# Reading the interface of a minibinder against BAG family molecular chaperone regulator 2

The starting design is a 67-residue minibinder that lays its second and third helices against the target, BAG family molecular chaperone regulator 2 from Orobanchaceae. All structures and effects on binding here come from computational prediction, not from measurement.

Target sequence: MKTLNPSPGNCRRNGVIGLGLLPDQGPSTINIKLSHGLNHYEVFVPFSSSFEMPDYVAGYLKSFVCRQIGLRPERHKLLFRGSEKEDDEDLLTAGLTDYCEVLLVEAEAFEKASHEEVESKGEEAVSQVRKEVDKLDQQVSSLQALVNRGIKVDDKEIIYLTEMLMRQLLILDGIEAEGEGRVKRKMEVRRVQSIVEILDAYKLRNFKLI

Starting design: MLENLKWFLREMSPYLSESFRKRARDFVEDMEELLAEGRESEARRRIRGFKRMLDKALATGEDAANQ

Structure prediction before any mutation:
Amino acid sequence: MKTLNPSPGNCRRNGVIGLGLLPDQGPSTINIKLSHGLNHYEVFVPFSSSFEMPDYVAGYLKSFVCRQIGLRPERHKLLFRGSEKEDDEDLLTAGLTDYCEVLLVEAEAFEKASHEEVESKGEEAVSQVRKEVDKLDQQVSSLQALVNRGIKVDDKEIIYLTEMLMRQLLILDGIEAEGEGRVKRKMEVRRVQSIVEILDAYKLRNFKLI
Amino acid sequence: MLENLKWFLREMSPYLSESFRKRARDFVEDMEELLAEGRESEARRRIRGFKRMLDKALATGEDAANQ
């Protein structure tokens, strides 16, 4: 015979050792009525007997209940009394008690909207960097033409272009991007790195006597 | 230096936006690739730059994407 309580709690409130089913002994678990879609569950969450500890952060509860029913906590939002609770929010202050109802919803719609905004901003920021790198690349191509003719290139110009390209790499390092913007950022990082390598080779060539 | 940045990111993770945390993971991956190619000088400069952006983000509560 299977019980509705998968693990009866052993709880000590006043020094009593026993099953967590004893009335008036202080519960070692709370019973949460969990809803996810059309499914309803009873979840028994282990509970510190010390109310001085912040065991009631929503992130902990979300992770625990998600693991109990086989859901990924990072793909869900926890709602309590109609309000989404942030992971660091104290649910005791929000009124969480035994038999409270908690709702899990998929975060797909929220995550999709946030993803599109980051993708758009990132894509534009990378596009601005690409325009600046194109200008610098044209100057590097002019130097390359001189090098190909055997003309020594001014070290100061090589150092200047290298510094400007490194500044673009630092800008790229700070761009938050998703989807196509993330791919474009990676591609632009690699392009700038390759141009810097060309300039490093020219600087080494100027230094060497062959 | 990259290991120090990784430790700091773990410690500061609760105070960072999810978007910044995702960027930081990509950045660390990029630096690991760069170090594997032997480009330590470039990696050090970029790590210092990223750390400054991280410090600014923690101090102001704003993402530094525009800087």

Binder helix 2 pairs charges: K22 and R23 meet target E178 and D173, while D26, D30, E33 and E37 line a basic stretch formed by target R182, R185, K186 and R190. Binder R39, in the following loop, reaches target E197. On binder helix 3, E42, R45, R46, F50 and M53 cover the target surface from M166 to G174.

Each mutant is made from the template, the best design so far. Residues belong to the binder unless labelled as the target's.

## 1. S19→K + R39→T

Problem: Describe the predicted binding consequence of S19→K + R39→T.

Solution: Negligible. S19's hydrogen bond to target E176 and R39's salt bridge with target E197 disappear, and neither replacement finds a steady partner. The binder shifts, also parting D30 from target K186. These links appear dispensable here, and the starting design remains the template.

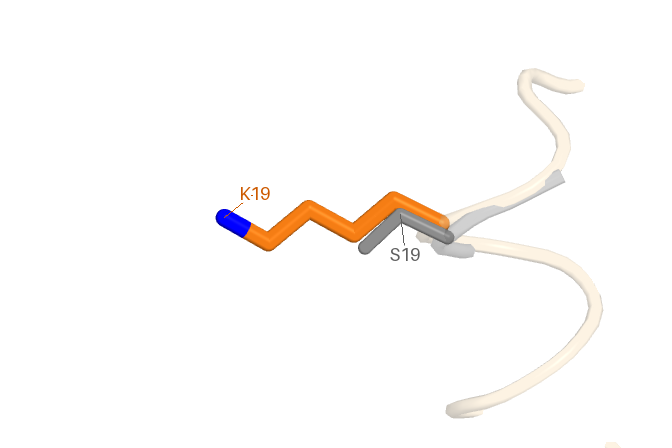
S19→K, with the old binder laid onto the new pose and no target residue near enough to draw; close-ups show old side chains in gray, new ones in orange and target residues in blue. The close-ups each come from a single predicted structure, whose polar contacts are dashed; the discussion ignores those that don't recur across predictions.

## 2. L34→T

Problem: Say what L34→T is predicted to do to the interaction with the target.

Solution: It greatly tightens the modelled interaction. On helix 2, leucine only grazes target Q193, and threonine only grazes target R190. The binder repositions, however: D26 and E29 form salt bridges with target R72, and E33 meets target R67, while D30 and R39 lose their bridges. The smaller, more polar side chain may act by letting the helix settle differently. This mutant becomes the template.

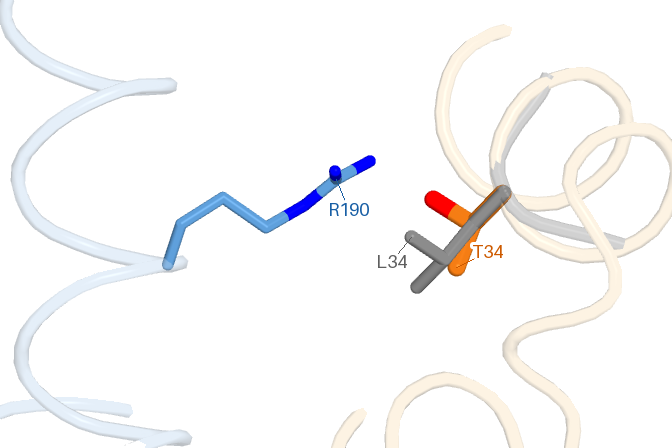
L34→T beside target R190, with the old binder laid onto the new pose.

## 3. F8→I + T34→L

Problem: State how F8→I + T34→L alters the computed interaction.

Solution: It is diminished. Position 8, on helix 1, has no lasting target contact with either side chain. Leucine at 34 again brushes target Q193, and the pose moves, losing the links to target R67 and R72 while gaining others at target E176, E178 and R185. Undoing mutant 2 is a plausible cause, though F8→I may contribute. The template keeps F8 and T34.

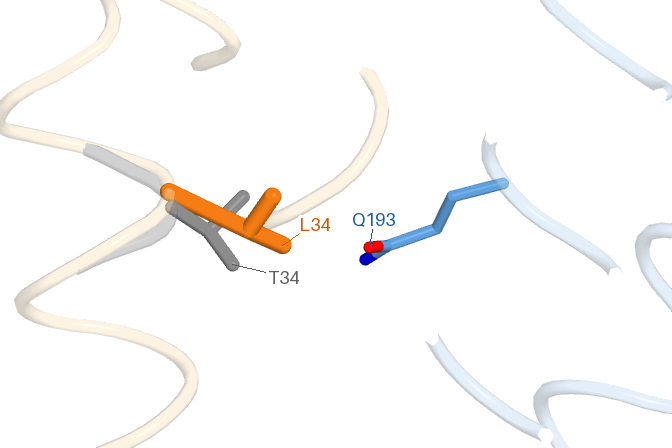
T34→L beside target Q193, with the old binder laid onto the new pose.

## 4. K22→R

Problem: Is predicted binding gained or reduced with K22→R?

Solution: Gained. This helix 2 lysine pairs with target E176, whereas arginine lies against target E178 and pairs there. As the binder shifts, S19 and R23 engage target E176, although the links to target R67 and R72 go. Arginine's longer reach and broader charged group probably suit this acidic loop. R22 joins the template.

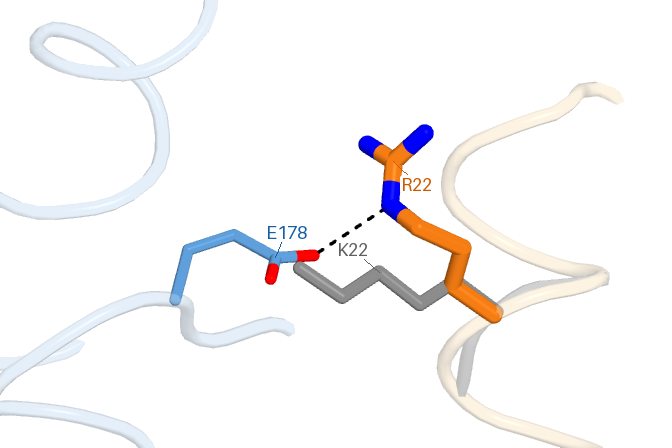
K22→R beside target E178, with the old binder laid onto the new pose.

## 5. R39→E + Q67→N

Problem: Where does R39→E + Q67→N land relative to the template in predicted binding?

Solution: Far below it. In the template, R39 rests on target Q193 and bridges to target E197. Glutamate holds neither contact, and the pose changes. The terminal residue 67 has no stable contact before or after. Since mutant 1 tolerates threonine at 39, repulsion from target E197 is a likelier explanation than the missing bridge alone, but the two changes are not separated. Both are dropped.

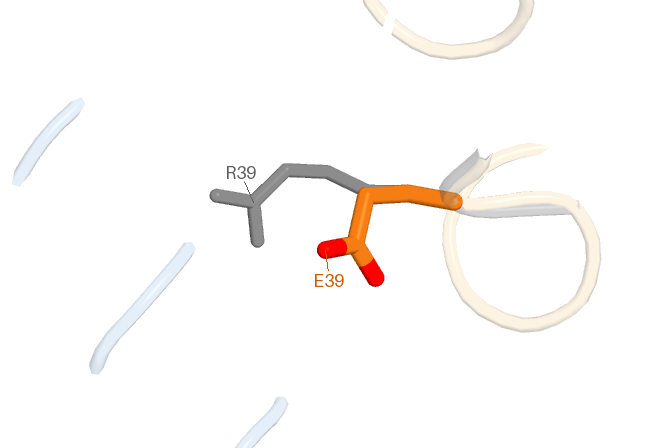
R39→E, with the old binder laid onto the new pose and no target residue near enough to draw.

## 6. E11→I

Problem: Describe the predicted binding consequence of E11→I briefly.

Solution: A steep decline. Neither side chain at this helix 1 position steadily touches the target, so although the binder moves, the contacts do not explain the result. E11 stays.

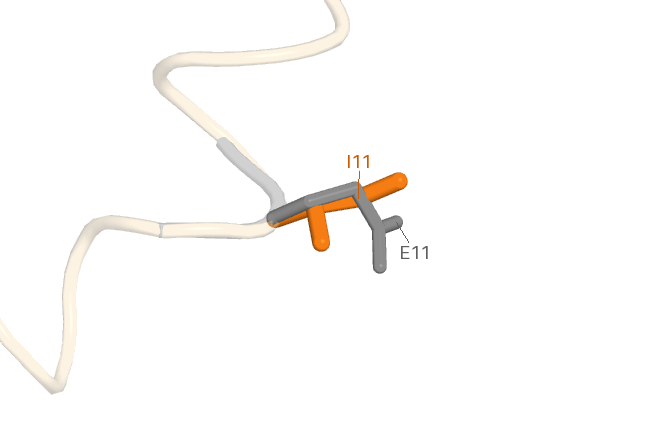
E11→I, with the old binder laid onto the new pose and no target residue within drawing range.

## 7. R25→E + E42→L

Problem: Say what R25→E + E42→L does to the modelled interaction.

Solution: It tightens it. On helix 3, E42 touches target M166 and L169 and hydrogen-bonds to target Q193. Leucine instead nestles against target Q193, V196 and E197, where a nonpolar side chain plausibly fits better than an acid. In the shifted pose, R23 moves its backbone hydrogen bond from target D173 to G174 and escapes the like charge of target R185. Position 25, on helix 2, has no steady contact either way, yet may share the credit. Both changes enter the template.

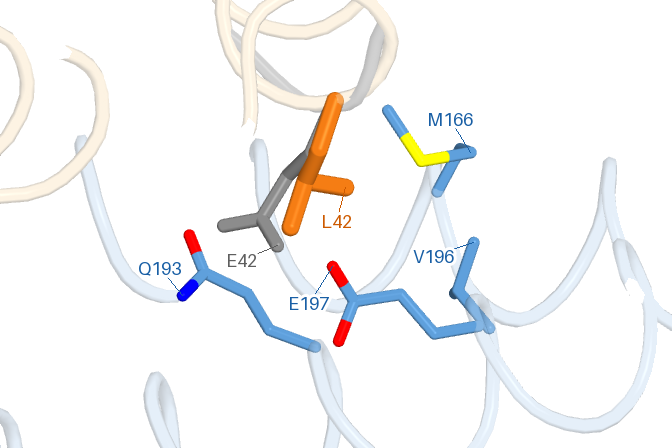
E42→L among target M166, Q193, V196 and E197, with the old binder laid onto the new pose.

## 8. F27→L + M53→L

Problem: State how F27→L + M53→L alters the predicted interaction.

Solution: It is sharply diminished. Position 27, on helix 2, still touches target D173. On helix 3, M53 spans target L170, D173 and G174, but the shorter, branched leucine reaches only the first. Thinner packing around target D173 may be responsible, through either change or both. The template is unchanged.

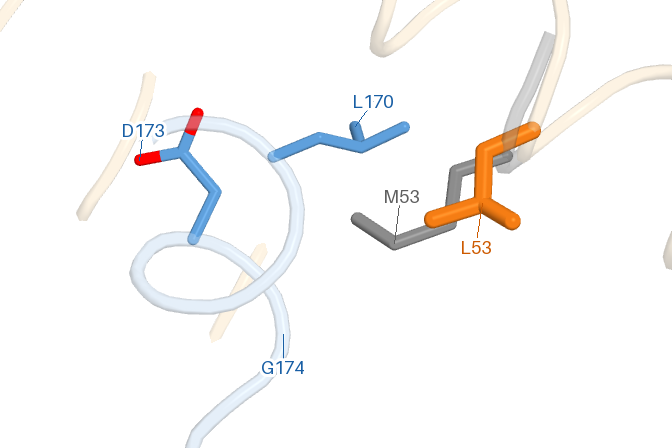
M53→L beside target L170, D173 and G174.

## 9. R23→K + F50→K

Problem: Is binding expected to be gained or reduced with R23→K + F50→K?

Solution: Greatly reduced. In the template, R23 holds the target's G174 to E176 segment, and F50 lies against target D173. The mutant cannot be placed reliably, so its contacts are unknown. Lysine offers fewer hydrogen bonds than arginine and lacks phenylalanine's flat packing face, and either loss could matter. Neither change is kept.

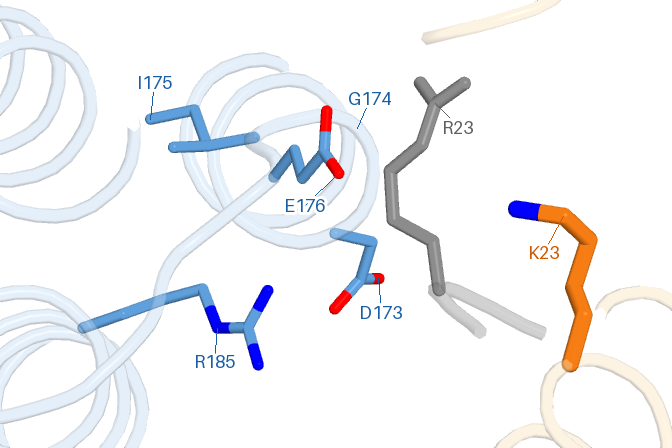
R23→K laid onto the earlier pose, near target D173, G174, I175, E176 and R185.

## 10. D26→Q + M31→Y

Problem: Where do the predictions place D26→Q + M31→Y relative to the template?

Solution: Far below it. D26, on helix 2, forms salt bridges with target R72, R182 and R185. Neutral glutamine still touches target R185 and hydrogen-bonds to the backbone of target I175, but cannot balance that positive cluster. Further along the helix, M31 skims target Q193, while tyrosine has no steady partner. The lost charge is a likely cause, despite new bridges from D30, though tyrosine's bulk may contribute. The template stands.

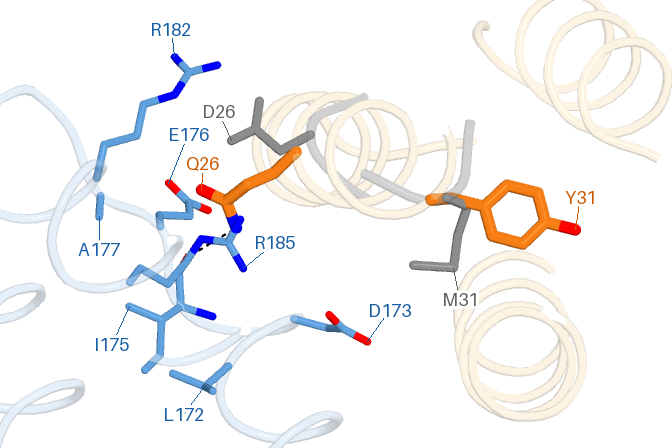
D26→Q + M31→Y, with target residues including I175, R182 and R185.

## 11. R23→E

Problem: Give the predicted binding consequence of R23→E.

Solution: Decline. Glutamate still rests on target I175 and E176, but cannot donate arginine's hydrogen bond to the backbone of target G174. M53 also loses touch with target D173 and G174. An acid probably fits poorly between target D173 and E176. R23 is retained.

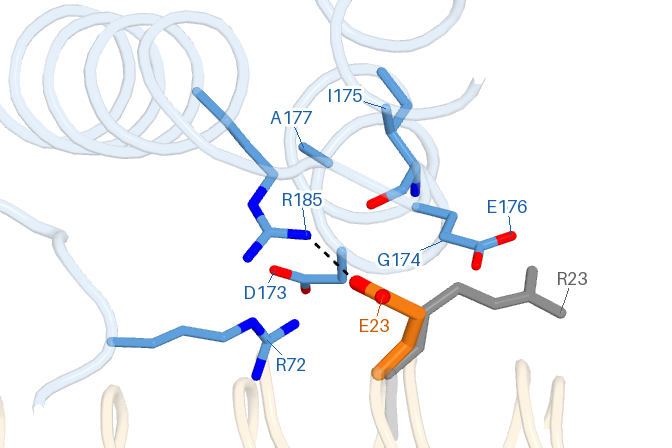
R23→E, with target residues including D173, G174, I175 and E176.

## 12. D30→K

Problem: Say what D30→K is expected to do to the interaction.

Solution: It loosens the predicted interaction considerably. D30, on helix 2, sits near the like charge of target D173, and lysine turns that into a salt bridge. But lysine also approaches target R185, while D26 loses its bridge to target R72 and E33 its bridge to target K186. The wider positive surface seems to outweigh one local pairing. D30 stays.

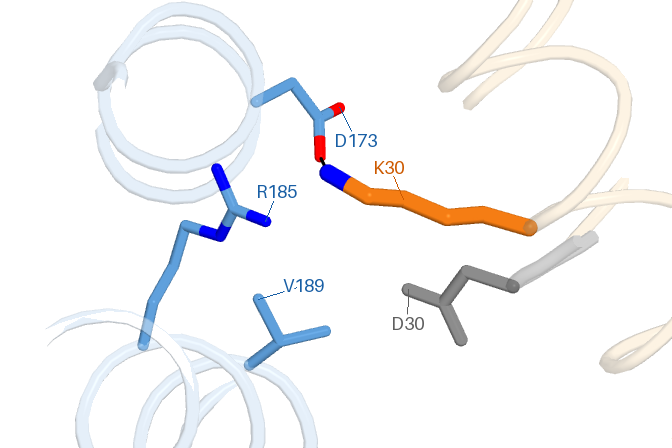
D30→K beside target D173, R185 and V189.

## 13. F27→L

Problem: State how F27→L alone alters the computed interaction.

Solution: It is strongly diminished. Leucine keeps contact with target D173, but F50 loses it, and M53 leaves target L170. A new bridge from D30 to target K186 does not compensate. The aromatic ring may brace the neighbouring helix 3 side chains. This change could account for mutant 8 by itself, leaving the effect of M53→L unresolved. The template keeps F27.

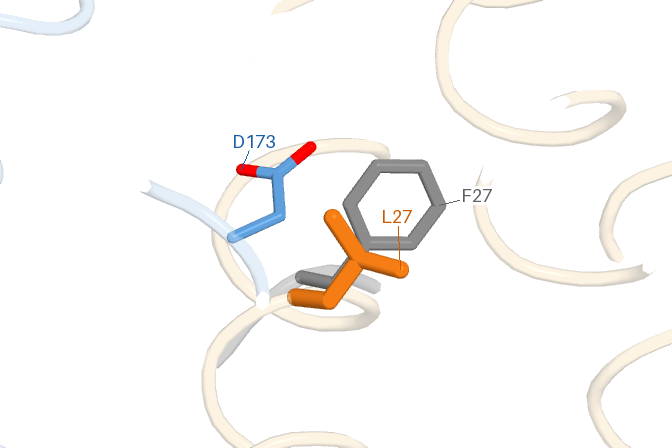
F27→L beside target D173.

## 14. S19→R + E33→Y

Problem: Is predicted binding gained or reduced with S19→R + E33→Y?

Solution: Much reduced. Both changes lie on helix 2. Arginine at 19 touches target E176 without serine's hydrogen bond, and tyrosine at 33 gives up the salt bridge to target K186 without finding another partner. Mutant 1 tolerates the loss of S19, which casts suspicion on E33→Y without isolating it. Neither is carried forward.

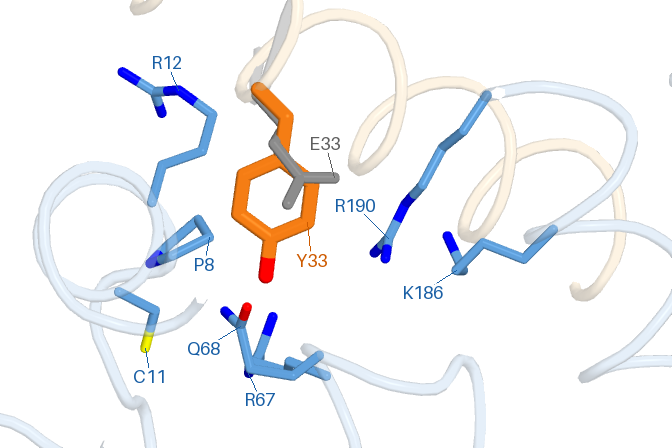
E33→Y, with target residues including R67, K186 and R190.

## 15. R46→K

Problem: Where does R46→K land relative to the template in modelled binding?

Solution: Below it. Lysine preserves this helix 3 position's contact with target L169 and its salt bridge with target D173, but loses the packing and hydrogen bond at target Q193. Charge alone seems insufficient, since arginine's larger head can serve both polar partners. R46 remains.

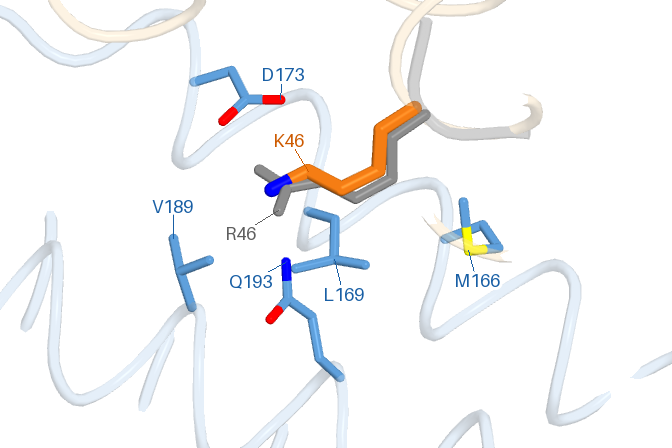
R46→K among target M166, L169, D173, V189 and Q193.

## 16. L42→N

Problem: Sum up the predicted binding consequence of L42→N.

Solution: A large decline. Leucine sits against target Q193, V196 and E197, whereas asparagine only brushes them and target L169. R46 also loses its hold on target Q193. A short polar side chain probably fills this site poorly, which supports a role for leucine in mutant 7. L42 is kept.

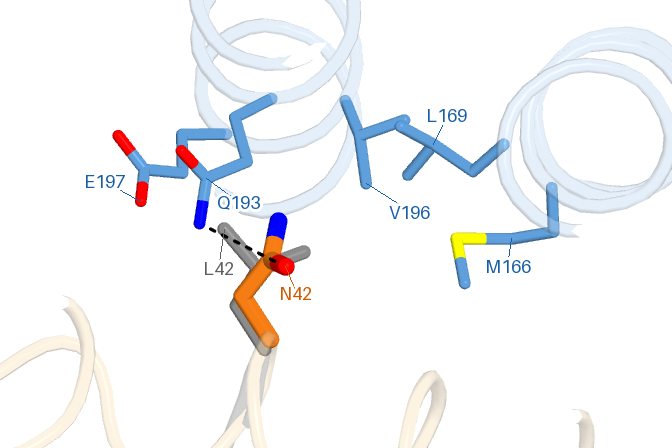
L42→N among target M166, L169, Q193, V196 and E197.

## 17. E29→H + F50→H

Problem: Say what E29→H + F50→H does to the predicted interaction.

Solution: It loosens it greatly. In the template, E29 on helix 2 bridges to target R67 and R182, and F50 rests against target D173. No dependable pose emerges for the mutant. Histidine lacks glutamate's negative charge and is more polar than phenylalanine. The parallel with mutant 9 points to F50, although it is never changed alone. The template stands.

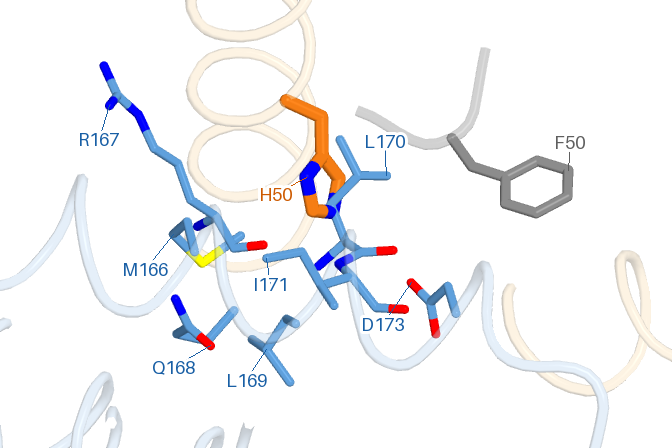
F50→H laid onto the earlier pose, with target residues including L169, L170 and D173.

## The final design and what the target wants

The best design overall is mutant 7, which carries K22→R + R25→E + L34→T + E42→L. Its predicted binding is far better than the start's, and its interface is modelled with confidence.

Final design: MLENLKWFLREMSPYLSESFRRRAEDFVEDMEETLAEGRESLARRRIRGFKRMLDKALATGEDAANQ

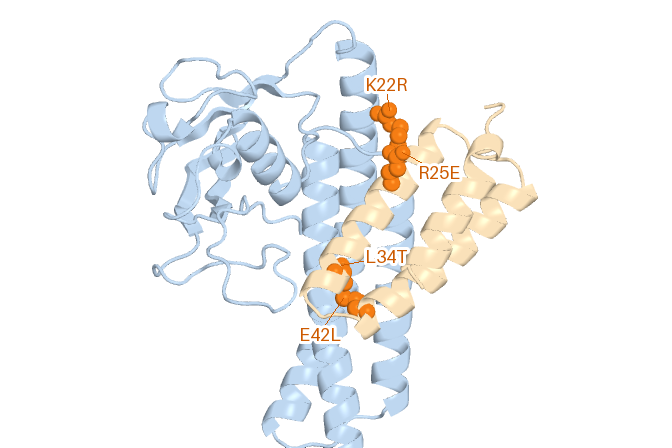
The whole final complex, with the target in pale blue, the binder in pale orange and side chains that differ from the start as orange spheres.

On helix 2, the predictions favor matching the target's charges region by region. Arginines at 22 and 23 suit the target's acidic stretch from D173 to E178. Acids at 26, 29 and 33 pair with target R67, R72, R182, R185 and K186, though their support comes from paired changes. Position 30 favors aspartate over lysine, and position 34 favors threonine over leucine despite making little direct contact.

Around target L170 and D173, the predictions favor aromatic F27, probably together with F50 and possibly M53. They also favor arginine at 46 to span target D173 and Q193, and leucine at 42 against target V196.

They disfavor reversing the charge at 23, 30 and probably 39, shrinking 27 or 46, and placing a short polar residue at 42. Isoleucine at 11 also fares badly, so a position without target contacts cannot be assumed free to change.